A binder for this site has to cover exposed hydrophobic side chains while accommodating the acidic and basic groups that lie close around them. The target is an HTH hxlR-type domain-containing protein from Methanobacteriaceae, and the binder is a 64-residue miniprotein with two helices. All structures and outcomes here come from comparing computationally predicted interfaces, and none is measured.

Target sequence: MDNLDKKVVECPVNLAVNLINKKWTIQILRDIFFGKTHFNEFKENKSVSNKVLSECLKEMEENRLIKKITSPDKTNTEYQLTSLGKSMNRVLYELAMFTLNNEISDKYYTEETKNDLKQSFKRTLDIK

Starting binder: QRRLSRRQRREIDQAFRRARQILREARRERRRSGSASSAEAARRAERRALRIMMNAHDRHFNDL

Predicted structure:
């Protein structure tokens, strides 16, 4: 007997976009992959209010992309990627490769720098 | 498409040059040593370089 799943069929791209469609979500994911863990670090160089940033982080937690870790003495709070959040590594990598492999990046980078960036993104995002 | 002042362009260029230098040093260090501590130092330098580039972009393209 063939028991196909009768759940609503959604475009997989749209499902992924729905997880990251807030203005800051993909940039916060990038920040965490690159070693930022604290609220004030995410706020650096972003034109974002504390309220908007807090709401974004809460939504990312509710979507299980990140988890909030509070130290035992409750003096330190960090945000870390969950297993699901870590699986966004390929998405960030392919965004970078799209620009680095196309003329878009020629204005910003020499070929030597592009090659260095490709290797560094691959290692930092744990690709392969 | 936002226009940048000459000063803003120079600041972005300087940040990218610094990050590129860090990446080249990390790459040389990884080749030279091969030790676990050297590889870890190189990975930290790579993250720092990537953050420098991203922060420069964010500062001048995300409404700074």
């Amino acid at each position: 007997m063939d028991n196909l799943d009768k759940k609503v069929v959604e475009c997989p791209v749209n499902l992924a976009v729905n997880l990251i469609n807030k203005k800051w979500t993909i940039q916060i994911l990038r920040d965490i992959f690159f070693g930022k863990t604290h609220f004030n670090e995410f706020k650096e160089n972003k034109s974002v209010s504390n309220k908007v940033l807090s709401e974004c982080l809460k939504e990312m937690e509710e979507n299980r992309l990140i988890k909030k870790i509070t130290s035992p003495d409750k003096t330190n709070t960090e945000y870390q990627l969950t297993s699901l959040g870590k699986s966004m590594n390929r998405v960030l990598y392919e965004l970078a490769m799209f620009t680095l492999n196309n003329e878009i990046s020629d204005k910003y980078y020499t070929e030597e720098t592009k090659n260095d960036l490709k290797q560094s993104f691959k290692r930092t995002l744990d690709i392969k | 498409q936002r226009r940048l002042s000459r000063r803003q362009r120079r600041e972005i260029d300087q940040a990218f040059r610094r990050a590129r230098q860090i990446l080249r040093e990390a790459r040389r260090e990884r080749r030279r040593s091969g030790s676990a501590s050297s590889a870890e130092a190189a990975r930290r330098a790579e993250r720092r370089a990537l953050r420098i580039m991203m922060n420069a972009h964010d500062r001048h393209f995300n409404d700074l």

The first step is R24→Y/L50→W/F61→W, with changes always numbered on the binder. R24, on helix 1, grazes target E112 and D116; L50, on helix 2, rests against target F34, F121 and T124; and F61, in the tail, has no steady partner. The result is a predicted loss, and the binder can no longer be placed with confidence. Tryptophan may be too bulky at 50, though any of the changes could be responsible.

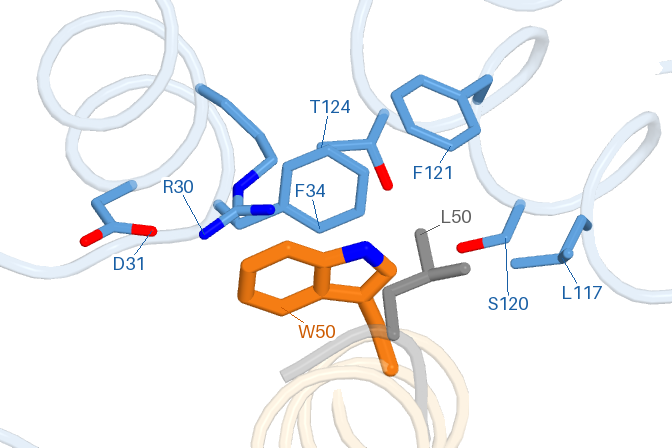
L50→W near target F34, F121 and T124, with the old side chain gray, the new one orange and target residues blue. Each close-up shows one of several predicted models, with close polar atoms joined by dashes; the text follows the consensus of the predictions, so the two can differ.

N55→D/D63→N alters a helix 2 residue that hydrogen-bonds to target K36 and a tail residue lying against target S47. Predicted binding is essentially unchanged, so the starting design remains the current lead. D55 forms a salt bridge with K36 but sits near target E44, and N63 lets go of S47. These effects may cancel.

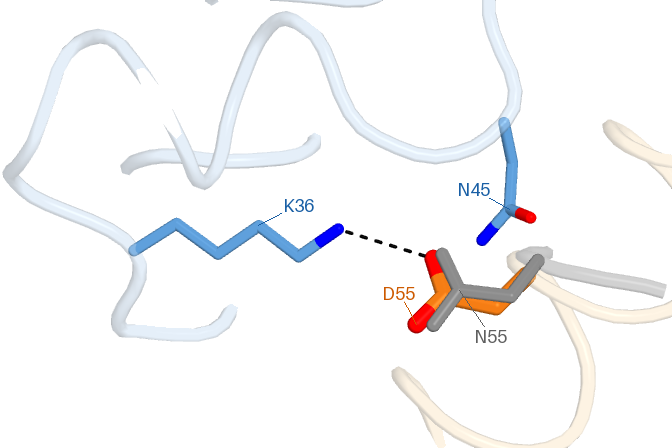
N55→D beside target K36 and N45.

In R20→H/N55→W, the old arginine lies against target T113 from helix 1, and the asparagine bonds to target K36. This gives a predicted loss, with no dependable binding geometry. A large indole may suit the polar surroundings of K36 poorly, but its effect is not isolated.

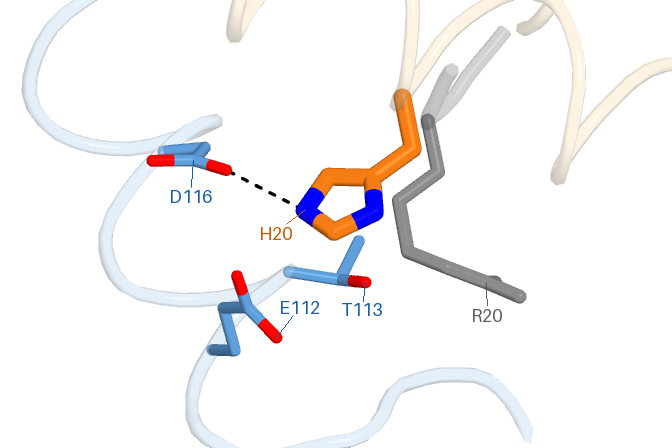
R20→H near target E112, T113 and D116.

Next comes R27→T/R30→W/R59→H. On helix 1, binder R27 pairs with target D116 and binder R30 leans on target R123 despite their like charges, while R59 on helix 2 brushes target N45. A loss is predicted, and the docking becomes uncertain. Removing the salt bridge to D116 is one plausible cost.

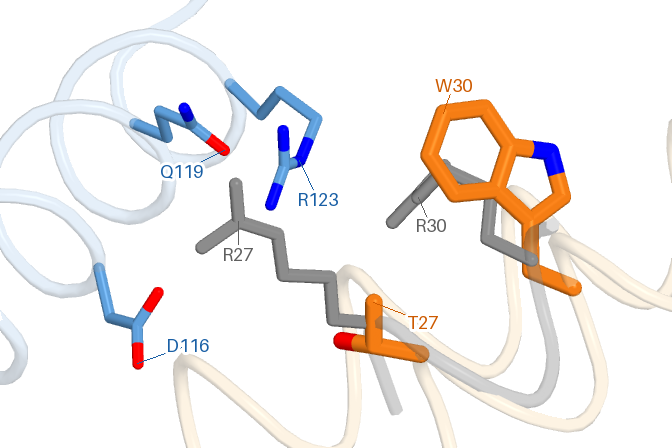
R27→T/R30→W laid onto the earlier design's pose, with target D116, Q119 and R123.

R24→Y/M53→I/M54→Y replaces the arginine near target E112 and D116 along with neighboring helix 2 methionines, M53 against target L117 and M54 against target R30 and F34. The step brings a predicted loss and leaves no reliable complex to inspect. Branching at 53 or a hydroxyl at 54 could disturb the packing.

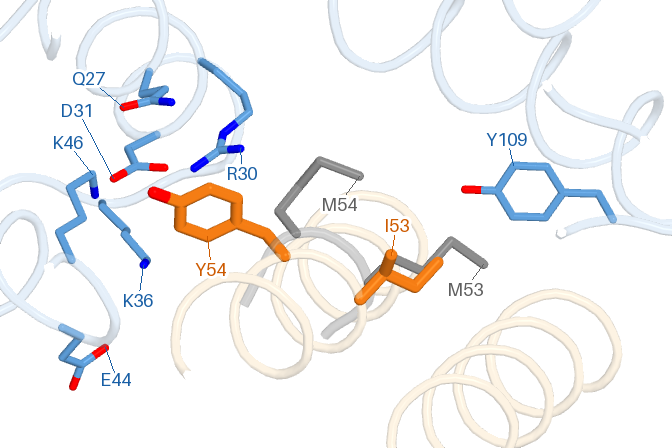
M53→I/M54→Y laid onto the earlier design's pose, with target residues including R30, D31 and Y109.

L50→M/M54→D/L64→A changes the leucine and methionine that share target F34, plus a terminal leucine with no lasting contact. It comes out as a predicted loss, with the binder's position unresolved. Aspartate at 54 is a likely suspect, since burying a charge against a phenyl ring is costly.

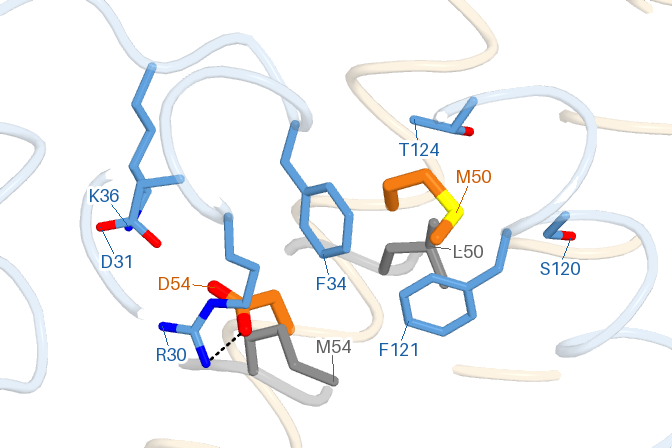
L50→M/M54→D among target R30, D31, F34 and F121.

E46→Q/D58→A neutralizes acids on helix 2. E46 hydrogen-bonds to target S120 and pairs with target R123, while D58 pairs with target R30 near target D31 and N45. The prediction is a loss, without a well-defined pose. One or both salt bridges probably help hold the helix in register.

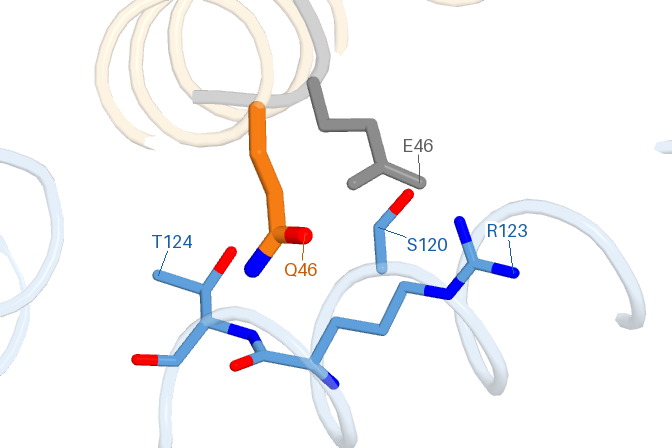
E46→Q beside target S120, R123 and T124.

With L23→M/M54→F/N55→D, the outgoing residues are L23 on helix 1 against target L117, M54 against target R30 and F34, and N55 bonded to target K36. This is a predicted gain and becomes the current lead. F54 keeps the methionine's partners and also reaches target F121, M23 shifts to target S120, and D55 pairs with K36. Binder R24 also gains a salt bridge to target D116. Since N55→D was earlier part of a neutral step, fuller aromatic packing at 54 is an attractive explanation, though an unproven one.

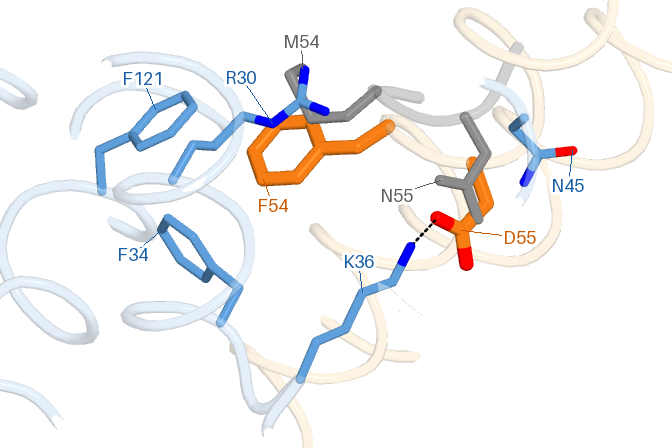
M54→F/N55→D with target R30, F34, K36, N45 and F121.

M23→L/D55→Q restores leucine where methionine meets target S120 and removes the charge facing target K36. A predicted loss follows. L23 only skims S120, Q55 lies against target N45, and binder R24 loses its salt bridges to target E112 and D116. Weaker charge pairing on both helices may outweigh a new hydrogen bond from binder R59 to N45.

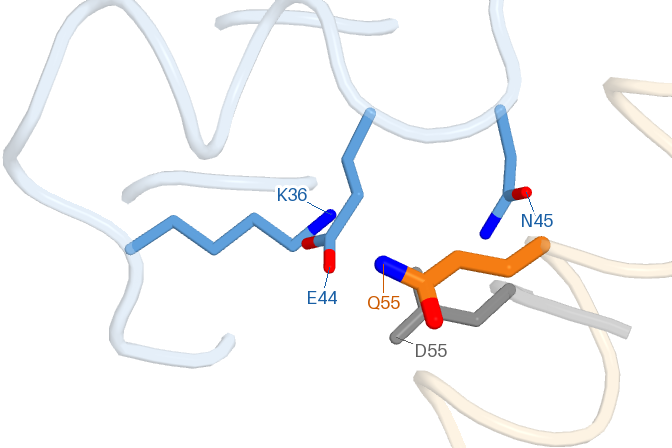
D55→Q near target K36, E44 and N45.

R24→N/F54→I/D55→H replaces the arginine paired with target E112 and D116, the ring among target R30, F34 and F121, and the acid paired with target K36. The predicted loss is large, and no trustworthy pose emerges. Giving up salt bridges and aromatic packing together is probably too much for this interface.

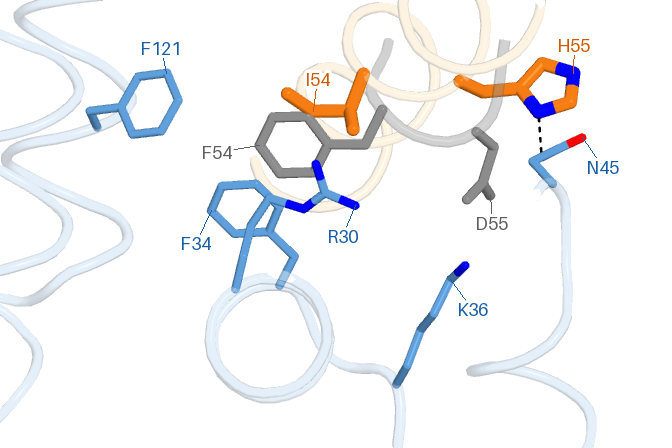
F54→I/D55→H with target R30, F34, K36 and F121.

Q14→R/M23→I/R30→E is confined to helix 1, where Q14 has no regular partner, M23 touches target S120, and binder R30 sits near target R123. It yields a predicted gain and is carried forward. E30 now forms a salt bridge with R123, and binder R27 gains hydrogen bonds to target S120 and the backbone of target D116. R14 remains unengaged and I23 makes only glancing contact, so turning repulsion into attraction at 30 is the likeliest reason, although the changes are not tested separately.

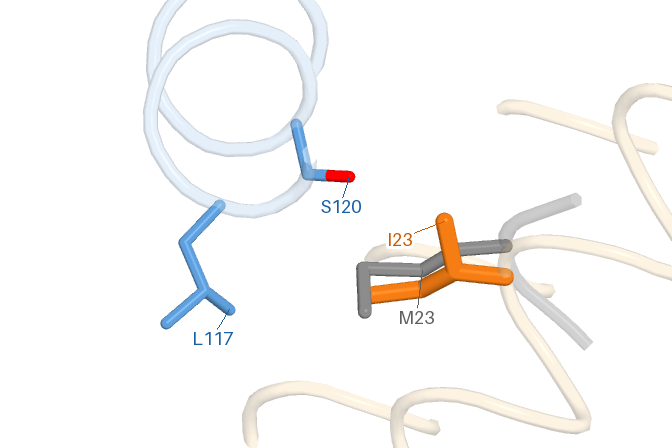
M23→I beside target L117 and S120.

In R24→N/R51→E, R24 starts out paired with target E112 and D116, and R51 on helix 2 lies along target F34 and K36. The outcome is a large predicted loss, with the binder's placement in doubt. Both steps containing R24→N fare badly, which suggests that its salt bridges matter, though glutamate at 51 might also be repelled by nearby target acids.

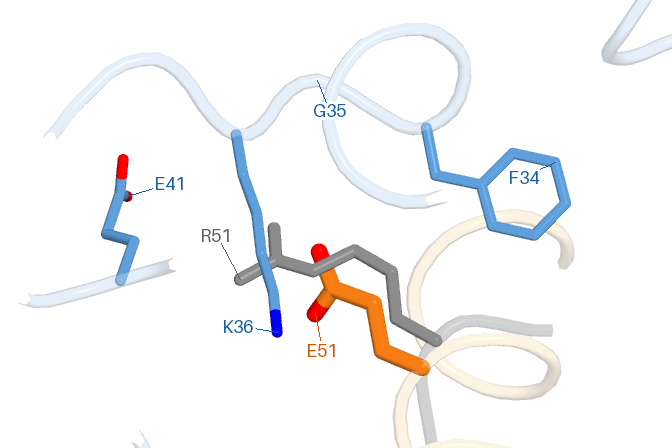
R51→E near target F34, G35, K36 and E41.

F54→Y/R59→L/N62→M alters the ring against target R30, F34 and F121, an arginine hydrogen-bonded to target N45, and a tail residue against target W24 and S47. Predicted binding suffers a large loss. Y54 keeps only R30, L59 retains the backbone hydrogen bond to N45 but loses the side-chain one, and M62 lies against target W24 and Q27. The hydroxyl seems poorly tolerated in the aromatic patch, consistent with the earlier step that put tyrosine here.

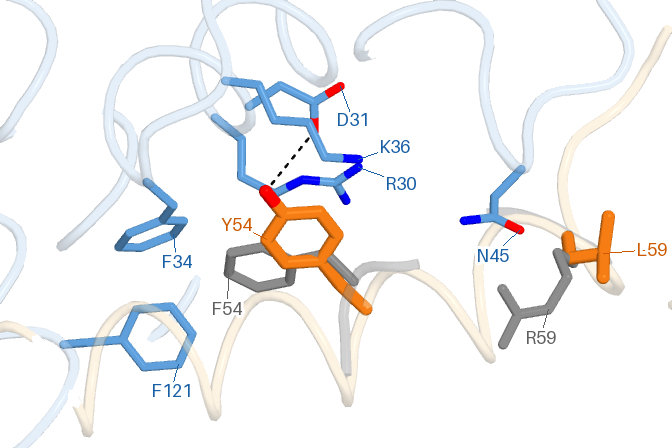
F54→Y/R59→L with target R30, F34, N45 and F121.

R20→L/R51→Q removes a pair of arginines. In the current lead R20 forms salt bridges with target E112 and D116 and hydrogen-bonds to target T113, while R51 lies along target F34 and K36. A gain is predicted, and both changes are kept. L20 still rests on T113, Q51 hydrogen-bonds to target D31, and binder F61 settles against target K23. Glutamine may help by offering D31 a donor without putting a positive charge beside K36, and the salt bridges from 20 appear dispensable.

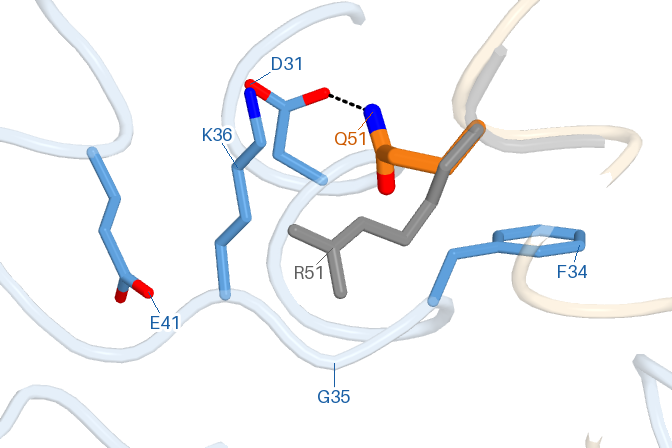
R51→Q near target D31, F34 and K36.

I23→V/L50→V/N62→D involves a residue that just reaches target S120, the leucine set among target F34, S120, F121 and T124, and an asparagine hydrogen-bonded to target K23 and the backbone of target S47. This produces a large predicted loss. V50 reaches only F34, V23 remains marginal, and D62 gains a salt bridge to K23. Valine is probably too short to fill the space at 50, and it also favors helices less than leucine does.

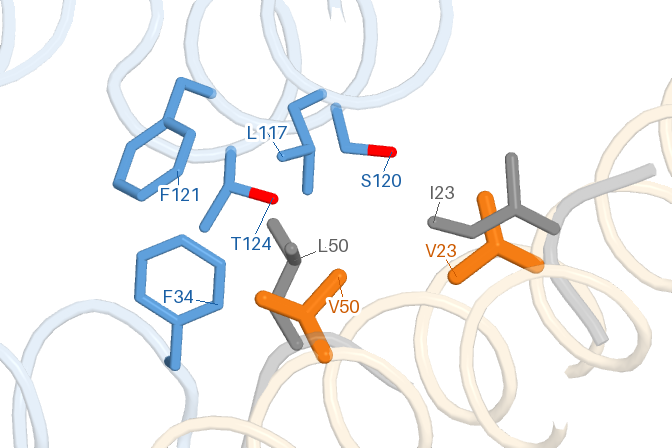
I23→V/L50→V with target F34, L117, S120, F121 and T124.

F54→M/R59→K returns methionine to the spot among target R30, F34 and F121 and swaps the arginine bonded to target N45 for lysine. The pair registers as a predicted loss. M54 does not contact F121, and K59 keeps the backbone hydrogen bond to N45 without the side-chain one. This supports a preference for phenylalanine at 54, although the lysine may share the cost.

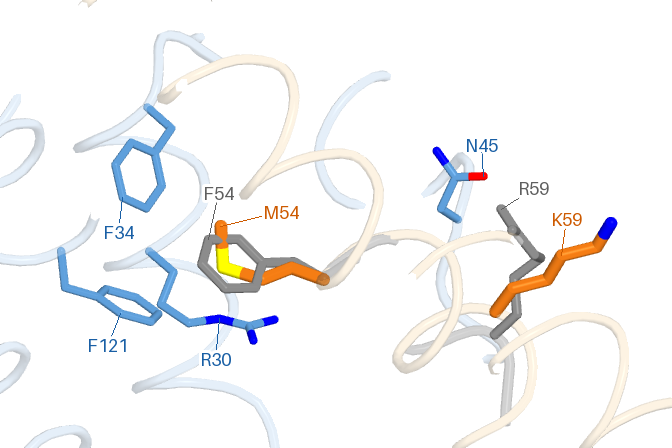
F54→M/R59→K beside target R30, F34, N45 and F121.

E46→Y/L50→S replaces the acid that engages target S120 and R123, together with the leucine among target F34, S120, F121 and T124. A large loss is predicted. Y46 lies against S120 and R123 with neither hydrogen bond nor salt bridge, S50 touches only F34, and binder R27 loses hydrogen bonds to target D116 and S120. As with valine, a small residue at 50 presumably leaves the patch underfilled, here compounded by lost polar contacts.

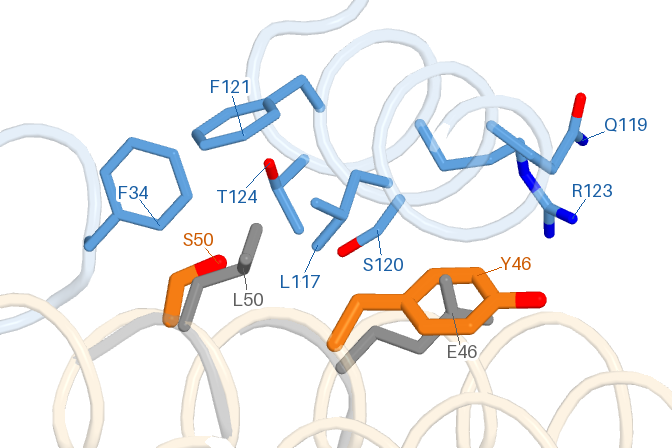
E46→Y/L50→S among target F34, S120, F121, R123 and T124.

In F16→L/R43→I, the helix 1 phenylalanine touches target Y109, T113 and L117, and the helix 2 arginine lies against target R123. The step gives a predicted gain and becomes the current lead. L16 keeps only Y109, while I43 stays against R123. Binder R24 regains its salt bridge to target E112, binder E46 adds packing against R123, and binder R47 hydrogen-bonds to the backbone of target T124. Removing positive charge beside R123 may help; the contacts at 16 do not explain a gain.

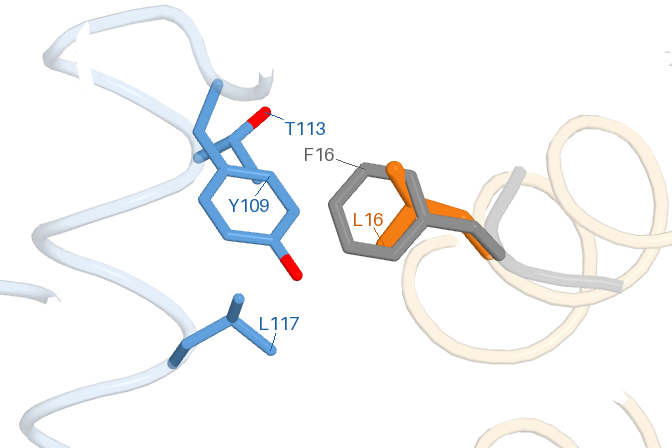
F16→L near target Y109, T113 and L117.

That design is the best overall, a large predicted gain over the start with a confidently modelled interface. It carries Q14→R/F16→L/R20→L/L23→I/R30→E/R43→I/R51→Q/M54→F/N55→D.

Final binder: QRRLSRRQRREIDRALRRALQIIREARREERRSGSASSAEAAIRAERRALQIMFDAHDRHFNDL

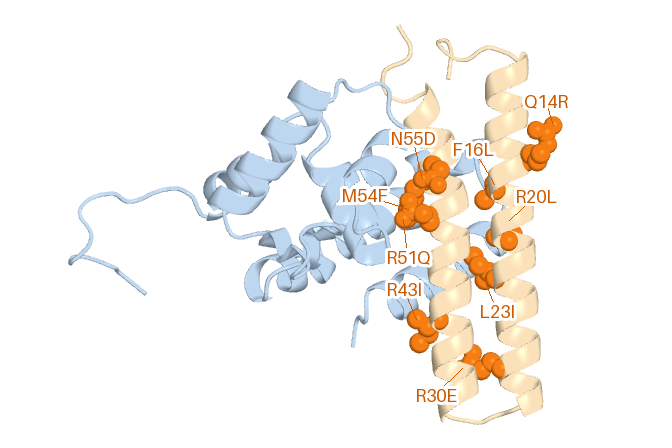
The whole final complex, with the target pale blue, the binder pale orange and side chains that differ from the start as orange spheres.

The predictions favor a binder whose second helix covers target F34 and F121 with closely fitted hydrophobic side chains, leucine at 50 and phenylalanine at 54, while M53 rests on target L117. Around that center they favor complementary charges: binder E30 and E46 facing target R123, binder D55 facing target K36, binder D58 facing target R30 and K46, and binder R24 and R27 facing the acidic stretch at target E112 and D116. Neutral residues appear to suit several other binder positions, with leucines at 16 and 20 against target Y109 and T113, isoleucine at 43 beside target R123, and glutamine at 51 bonding to target D31. Binder R59 supplies a side-chain hydrogen bond to target N45 that leucine and lysine do not.

The predictions disfavor designs that shrink or greatly enlarge binder residue 50, put a hydroxyl, a charge or a smaller side chain at 54, or strip the charges from 24, 27, 46 and 58. They also suggest limiting positive charge near target R123. Because every step combines changes, these preferences are inferences, best supported at 50 and 54, where several different replacements point the same way.